User: The target is Lactobacillus small ribosomal subunit protein bS6: MTTKYEVTYIIKPDIDDEAKKAVVDKYDKLIADNGATMVESKDWGKRRFAYEINKYREGTYHIMTFTAEDANAVDEFGRLSRIDNQVLRSMTVKLDK

The starting antibody Fv, numbered sequentially along each chain, is: VH: EVQLVESGGGLVQPGGSLRLSCAASGLTFDVLGERWVRQAPGKGLEWVSLITDSGYTEYADSVKGRFIISRHNSKNILYLQMNSLRAEDTAVYFCARDLVGPQGIVWGQGTAVTVSA VL: DIQLTQSPSFLSASVGDRVTITCRASQGIDKYLAWYQQKPGRAPKLLIYAASRLKSGVPSRFSGSGSGTVFTLTISSLQPEDFATYYCQQLYSSRGTFGQGTKLEIK

Backbone model:
């Protein structure tokens, strides 16, 4: 059974465009390598937070929408992004179909 | 198949230094994080240090200021420079890598470090 | 640091038995827990990640469950090669701490 997921993650605002592209490419590849089919991977731009996250008041939002037969890609993203100091926060939502 | 081989362990006096190396072969996957983990004789596993693909480093409190994790620019060799060694640093040191893809976390076989007078 | 406490620390069992090992975290760690098997003189071998995902090549008699603060590793029918020490590791933070280990011995 195919499930649609939306993963939003927030990148540190003080990295350059090349580094940001590398982060996005890394996680797009991670999703594909773990059995998912990317539907959309989009930059939502830099946004300010209501509170500080790790001493930052803003960050760049990126959103991946993908489909998968299991939770492998979501779980692998969650594990690896938590050691990545360039990612301030992430959240995952299962989308209704 | 990624294989990791540690080297550089040995016998050293307290206050001395050693540099451990971890060489990878068969590497075809991106590496997001690289770790050193140690195991004292008869004891459990203890995380020592992390370096990420972006160059961010982190250390266990017990080694901070004495140990330096680094890697070669080619991403094929991980190092741990161990300074001001103490008896409690005696352990087998393992390297481990967080790979993108189905291999997950890969470990080397370890290199023994003995710190004694 | 996030503290992981395994129970039991020592377990004696026979081939064919069902065994369960528990790992408790000092704070919520979502699903970000791994289980390892280690034999003397050998490196740890990854069995399970994300609390319940079996690593490719690991026998199906191994299973994991849990989320938040309490996690279990279960071996449904113990085999001779399963006698080893088992560790949990939290992968919720970059510091990646381990439980103290559970030694599983033949009865």
């Amino acid at each position: 059974m195919t499930t649609k997921y939306e993963v939003t993650y927030i990148i540190k605002p003080d990295i350059d465009d090349e580094a940001k592209k590398a982060v996005v490419d890394k996680y797009d590849k991670l999703i594909a390598d773990n059995g998912a089919t990317m539907v959309e991977s989009k930059d939502w731009g830099k946004r300010r937070f209501a509170y500080e996250i790790n001493k930052y008041r803003e960050g760049t939002y990126h959103i991946m929408t993908f489909t998968a037969e299991d939770a492998n890609a979501v779980d692998e993203f969650g594990r690896l992004s938590r050691i990545d100091n360039q990612v301030l926060r992430s959240m995952t939502v299962k989308l209704d179909k | 198949e990624v294989q990791l081989v540690e080297s550089g362990g040995g016998l050293v006096q307290p206050g001395g230094s050693l540099r451990l190396s971890c060489a990878a072969s068969g590497l075809t996957f991106d590496v997001l994080g690289e770790r050193w983990v140690r195991q004292a004789p008869g004891k459990g596993l203890e995380w020592v240090s992390l370096i990420t693909d972006s160059g961010y480093t982190e250390y266990a409190d017990s080694v901070k200021g004495r140990f330096i994790i680094s890697r070669h620019n080619s991403k094929n060799i991980l190092y741990l420079q161990m300074n001001s060694l103490r008896a409690e640093d005696t352990a087998v040191y393992f390297c481990a890598r967080d790979l993108v893809g189905p291999q997950g976390i890969v470990w080397g076989q370890g290199t023994a470090v003995t710190v004694s007078a | 640091d996030i503290q992981l406490t395994q129970s039991p620390s020592f377990l004696s069992a026979s081939v064919g038995d069902r065994v369960t090992i528990t790992c408790r975290a000092s704070q919520g760690i979502d699903k970000y827990l791994a289980w390892y098997q280690q034999k003397p003189g050998r490196a740890p071998k990854l069995l399970i990640y994300a609390a319940s995902r079996l690593k490719s090549g690991v026998p199906s008699r191994f299973s994991g469950s849990g989320s938040g603060t309490v996690f279990t590793l279960t071996i449904s029918s113990l085999q001779p090669e399963d006698f080893a020490t088992y560790y949990c590791q939290q992968l919720y933070s970059s510091r990646g701490t381990f439980g103290q280990g559970t030694k599983l011995e033949i009865k």

All structures and binding effects here are inferred by computation, not observed.

VL Arg53, in CDR-L2, forms a salt bridge with target Asp70 and touches Asn72. Tell me what Arg53Lys does to predicted affinity.

Reply: Lowers it. No reliable binding pose emerges. Lysine keeps the charge, so arginine's reach and broad hydrogen-bonding tip probably matter.

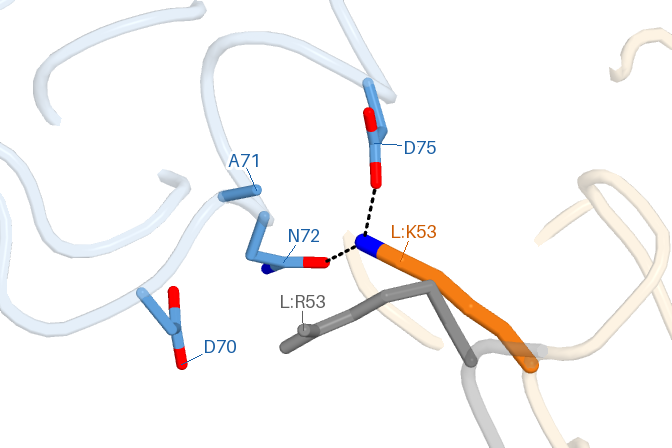
VL Arg53Lys near target Asp70, Asn72 and Asp75, with the old side chain gray, the new orange and the target blue. In every panel, a dashed line is a polar contact in that particular model; the discussion ignores those that don't recur across predictions.

User: VH Asp53, in CDR-H2, pairs with target Lys26 but lies near Asp84. Tighter or looser predicted binding after Asp53Gln?

Reply: Looser, and the pose becomes uncertain. The salt bridge apparently outweighs any repulsion from target Asp84.

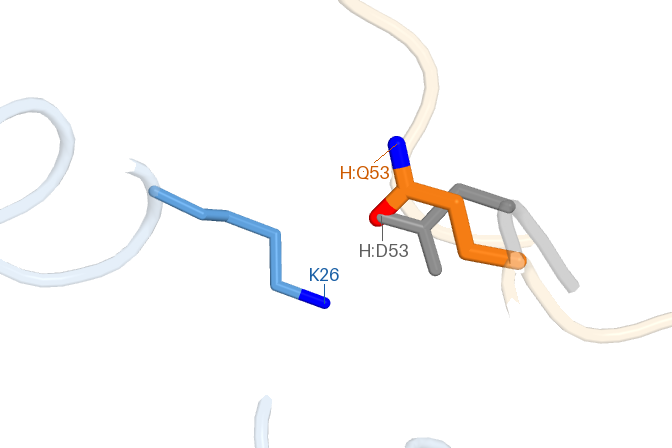
VH Asp53Gln beside target Lys26, overlaid on the baseline pose.

User: VH Ile105, in CDR-H3, grazes target Arg79. Could you check whether Ile105Asp makes a stronger predicted partner than the baseline?

Reply: No, a weaker one, without a dependable pose. Despite the nearby positive charge, this spot may need a hydrophobic side chain.

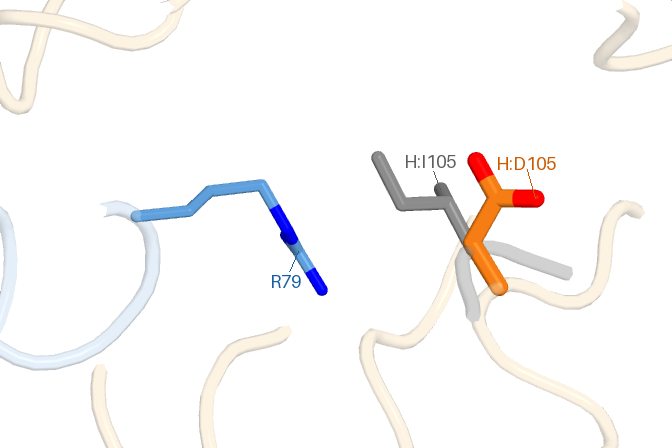
VH Ile105Asp beside target Arg79.

User: VL Leu91, in CDR-L3, rests against target Arg79. Is predicted binding enhanced by Leu91His?

Reply: Yes, enhanced, and this becomes the baseline. Histidine keeps that contact, and its small polar ring may suit arginine better. VL Tyr49 gains target Asp75 and Glu76, and VL Ser94 gains Ile83, while VL Tyr32 loses Arg79.

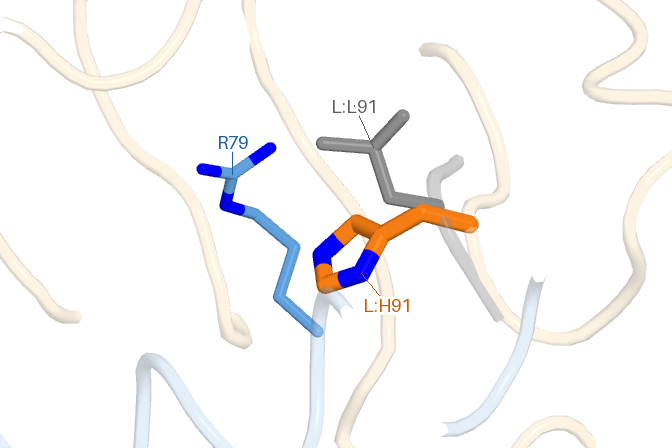
VL Leu91His beside target Arg79.

User: VH Val100, in CDR-H3, touches target Leu30. What does Val100Ile do to predicted affinity?

Reply: Raises it, so the substitution stays. Isoleucine reaches target Lys26 as well as Leu30, its extra carbon probably filling space along the helix.

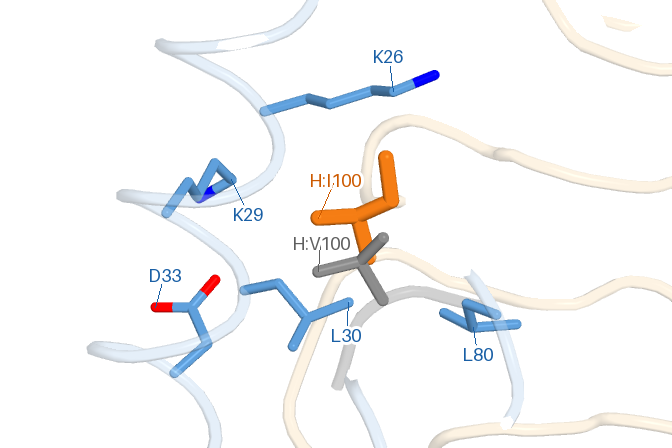
VH Val100Ile near target Lys26, Leu30 and Asp33.

User: VH Leu32, in CDR-H1, nestles against target Lys26, Tyr27, Leu80 and Ile83. Tighter or looser in the model after Leu32Ile?

Reply: Neither, really, so leucine stays. Isoleucine loses target Lys26 but keeps the rest, while VH Ile100 gains a backbone hydrogen bond to target Asn34. This hydrophobic patch seems to accept either shape.

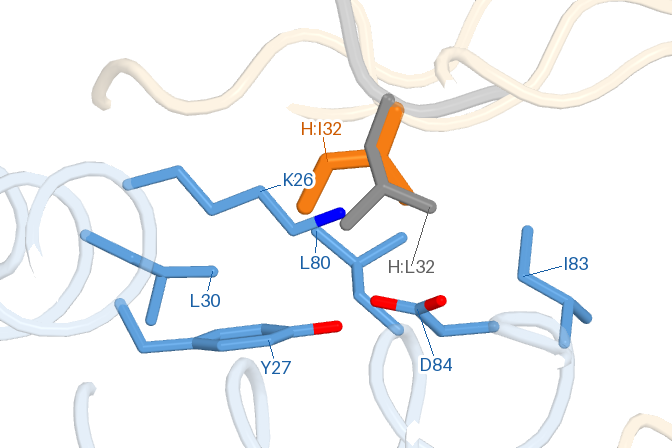
VH Leu32Ile among target Lys26, Tyr27, Leu80 and Ile83.

User: VL Tyr32, in CDR-L1, lies against target Gly78 and Arg82. Does Tyr32Arg give a stronger predicted partner?

Reply: No, a much weaker one, with no convincing pose. It likely sacrifices ring packing while bringing positive charge toward target Arg79 and Arg82.

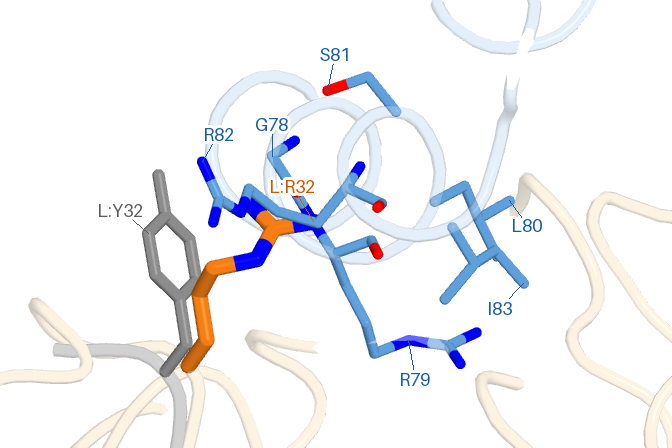
VL Tyr32Arg near target Gly78, Arg79 and Arg82, overlaid on the baseline pose.

User: VL His91 contacts target Arg79. Is modelled binding enhanced by His91Tyr?

Reply: No, diminished, although tyrosine touches both target Arg79 and Arg82. The contacts don't explain this; perhaps the larger ring fits less comfortably.

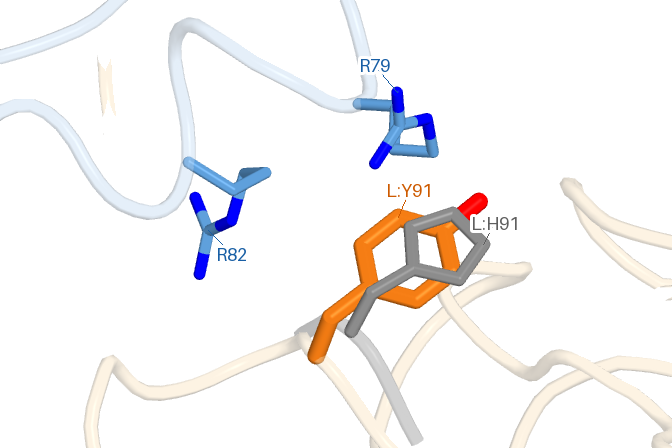
VL His91Tyr beside target Arg79 and Arg82.

User: VH Ser54, in CDR-H2, hydrogen-bonds to target Asn85 and touches Gln86. Tell me what Ser54Arg does to predicted affinity.

Reply: Lowers it sharply, leaving the pose unresolved. Arginine is probably too long to replace serine's close hydrogen bond with this target loop.

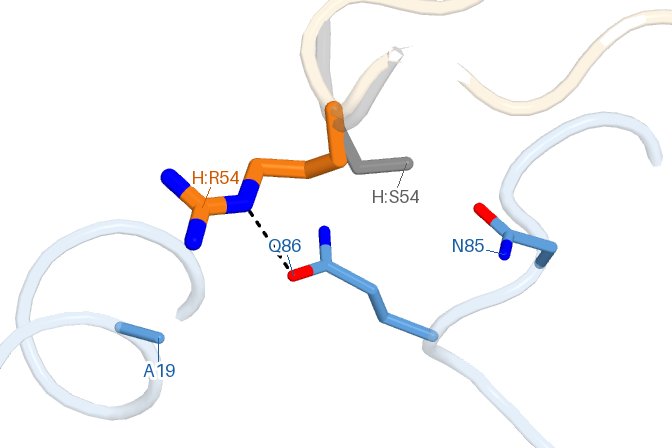
VH Ser54Arg near target Asn85 and Gln86.

User: VL Tyr49, in the framework, hydrogen-bonds to target Asn72 and contacts Asp75 and Arg79. Tighter or looser predicted binding after Tyr49Thr?

Reply: Tighter, giving a new baseline. Threonine makes no consistent target contact, and VL Arg53 loses some packing against target Asp75. However, VH Ile105 and VL Tyr32 now press on target Arg79, suggesting that removing the ring lets its neighbors settle closer.

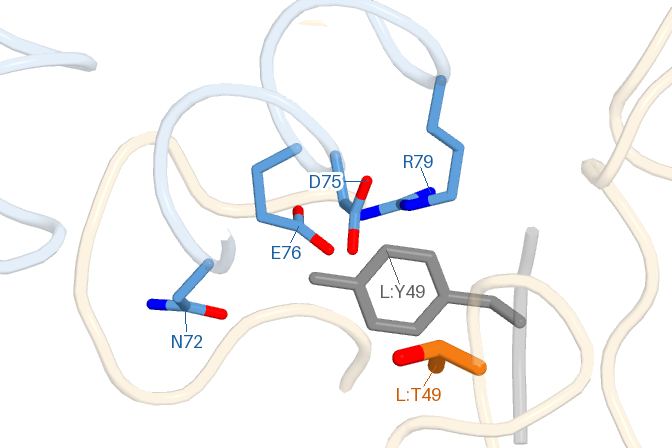
VL Tyr49Thr near target Asn72, Asp75, Glu76 and Arg79.

User: VL Arg53 now bridges to target Asp75 and touches Ala71 and Asn72. Could you check whether Arg53Glu makes a stronger predicted partner?

Reply: No, a far weaker one. The antibody docks differently, with glutamate pairing with target Arg47. The acidic patch around target Asp75 presumably repels it.

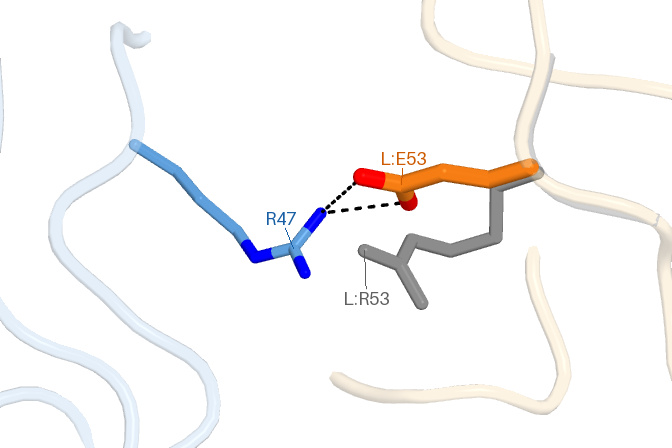
VL Arg53Glu with target Arg47, the baseline overlaid on the variant's pose.

User: VH Pro102, in CDR-H3, only brushes target Asp33 and Asn34. Is predicted binding enhanced by Pro102Tyr?

Reply: No, diminished. Tyrosine merely skims target Asn34. Elsewhere, VL Arg53 gains a hydrogen bond to target Asn72, and VH Arg35 is no longer close to target Arg79. Neither explains the decline; proline may help shape the loop.

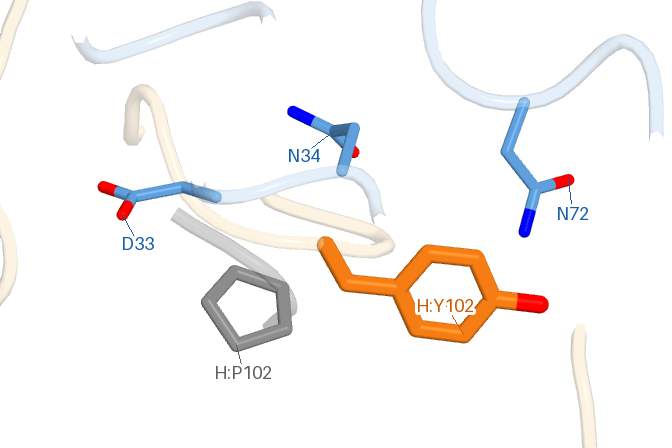
VH Pro102Tyr near target Asp33, Asn34 and Asn72.

User: VH Gly101 also lightly touches target Asp33 and Asn34. What does Gly101Thr do to predicted affinity?

Reply: Leaves it about unchanged, so glycine stays. Threonine remains peripheral. VH Ile100 gains target Lys29 and a backbone hydrogen bond to Asn34, and VH Pro102 meets target Asp33, without evident benefit.

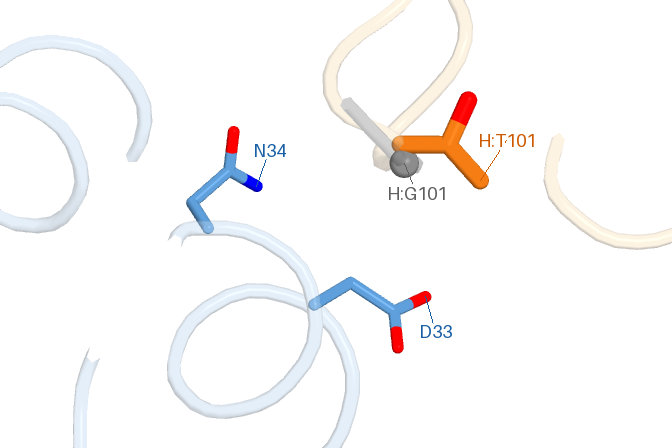
VH Gly101Thr beside target Asp33 and Asn34.

User: VH Asp98, in CDR-H3, forms a salt bridge with target Arg79 and touches Leu80. Tighter or looser in the model after Asp98Asn?

Reply: Much looser, with no trustworthy pose. Asparagine is nearly the same size but neutral, which points to the charge as essential.

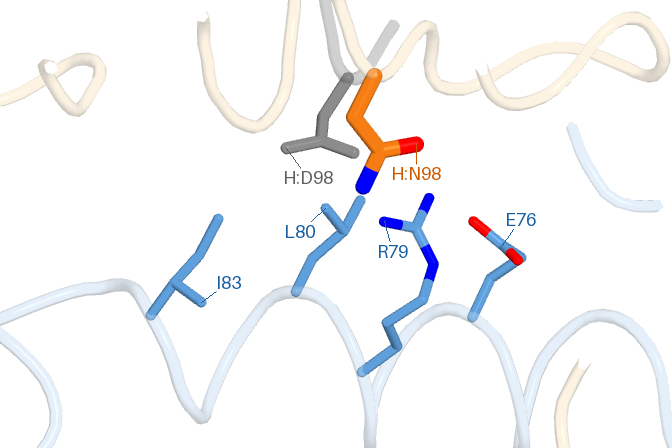
VH Asp98Asn near target Arg79, Leu80 and Ile83, overlaid on the baseline pose.

User: At that same contact with target Arg79 and Leu80, does VH Asp98Phe give a stronger predicted partner?

Reply: No, a far weaker one, again without a settled pose. Hydrophobic bulk beside target Leu80 apparently cannot replace the salt bridge.

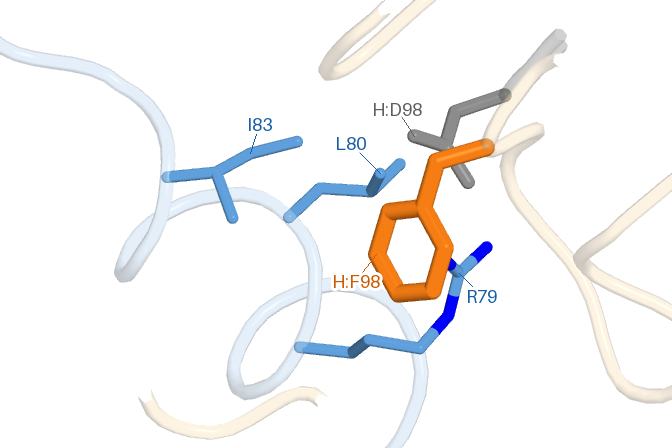
VH Asp98Phe near target Arg79, Leu80 and Ile83, overlaid on the baseline pose.

User: Back at VL Arg53, which pairs with target Asp75, is predicted binding enhanced by Arg53Asp?

Reply: No, greatly diminished. Like glutamate, aspartate pairs with target Arg47 in a different pose. Negative charge seems unsuited to the original site at either length.

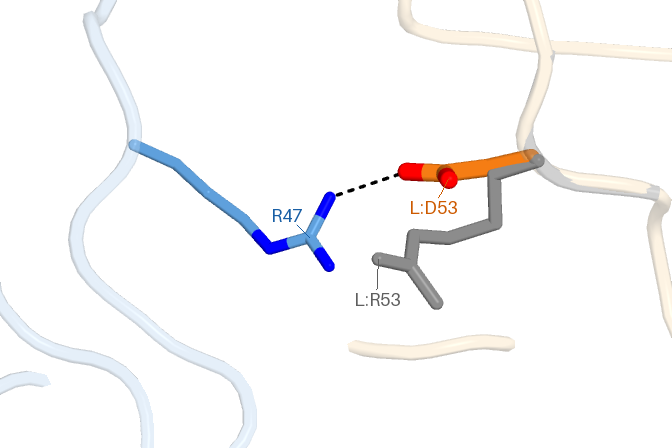
VL Arg53Asp with target Arg47, the baseline overlaid on the variant's pose.

User: VL Tyr92, in CDR-L3, lies against target Arg82 and hydrogen-bonds to it through the backbone. Tell me what Tyr92Glu does to predicted affinity.

Reply: Raises it, and the substitution is kept. Glutamate forms a salt bridge with target Arg82, probably worth more than the lost contacts. VL Tyr32 also hydrogen-bonds to that arginine, while VH Leu32 gains target Asp84 and VH Asp98 gains target Ile83.

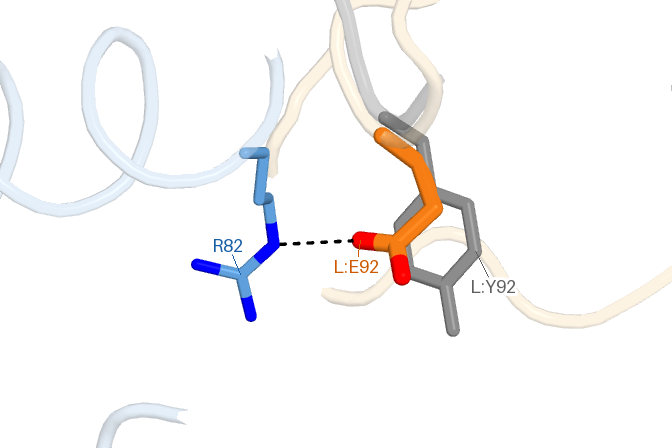
VL Tyr92Glu beside target Arg82.

User: Which design is best overall?

Reply: The one carrying VH Val100Ile and VL Tyr49Thr + Leu91His + Tyr92Glu. It is predicted to bind far better than the start, with a confidently modelled interface.

Its sequence is: VH: EVQLVESGGGLVQPGGSLRLSCAASGLTFDVLGERWVRQAPGKGLEWVSLITDSGYTEYADSVKGRFIISRHNSKNILYLQMNSLRAEDTAVYFCARDLIGPQGIVWGQGTAVTVSA VL: DIQLTQSPSFLSASVGDRVTITCRASQGIDKYLAWYQQKPGRAPKLLITAASRLKSGVPSRFSGSGSGTVFTLTISSLQPEDFATYYCQQHESSRGTFGQGTKLEIK

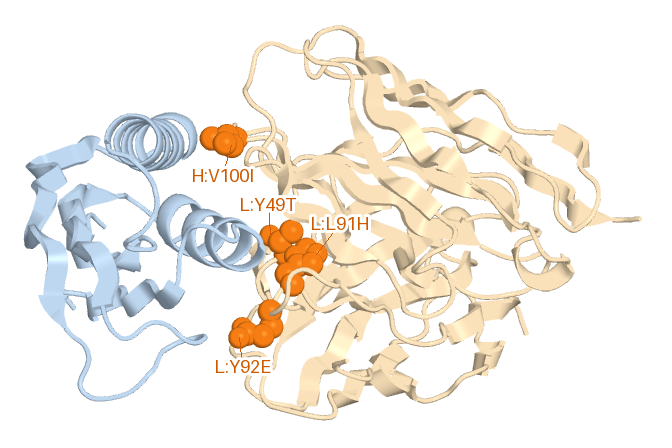
The final complex, with the target pale blue, the antibody pale orange and substituted side chains as orange spheres.

User: What does this target want from a binder?

Reply: The predictions favor matched charges: VH Asp98 for target Arg79, VL Glu92 for Arg82, VH Asp53 for Lys26, and VL Arg53 for the acidic patch around Asp75.

They also favor aliphatic side chains: leucine or isoleucine at VH 32 against target Tyr27, Leu80 and Ile83, and isoleucine at VH 100 against target Leu30. Around the target's two arginines, they prefer VL Tyr32, the compact VL His91, VH Ile105 and a small residue at VL 49. Target Asn85 suits the short hydrogen-bonding VH Ser54.

They argue against neutralizing VH Asp53 or Asp98, putting lysine or an acid at VL 53, placing arginine at VL 32 or VH 54, burdening VH 105 with an acid, and introducing tyrosine at VL 91 or VH 102.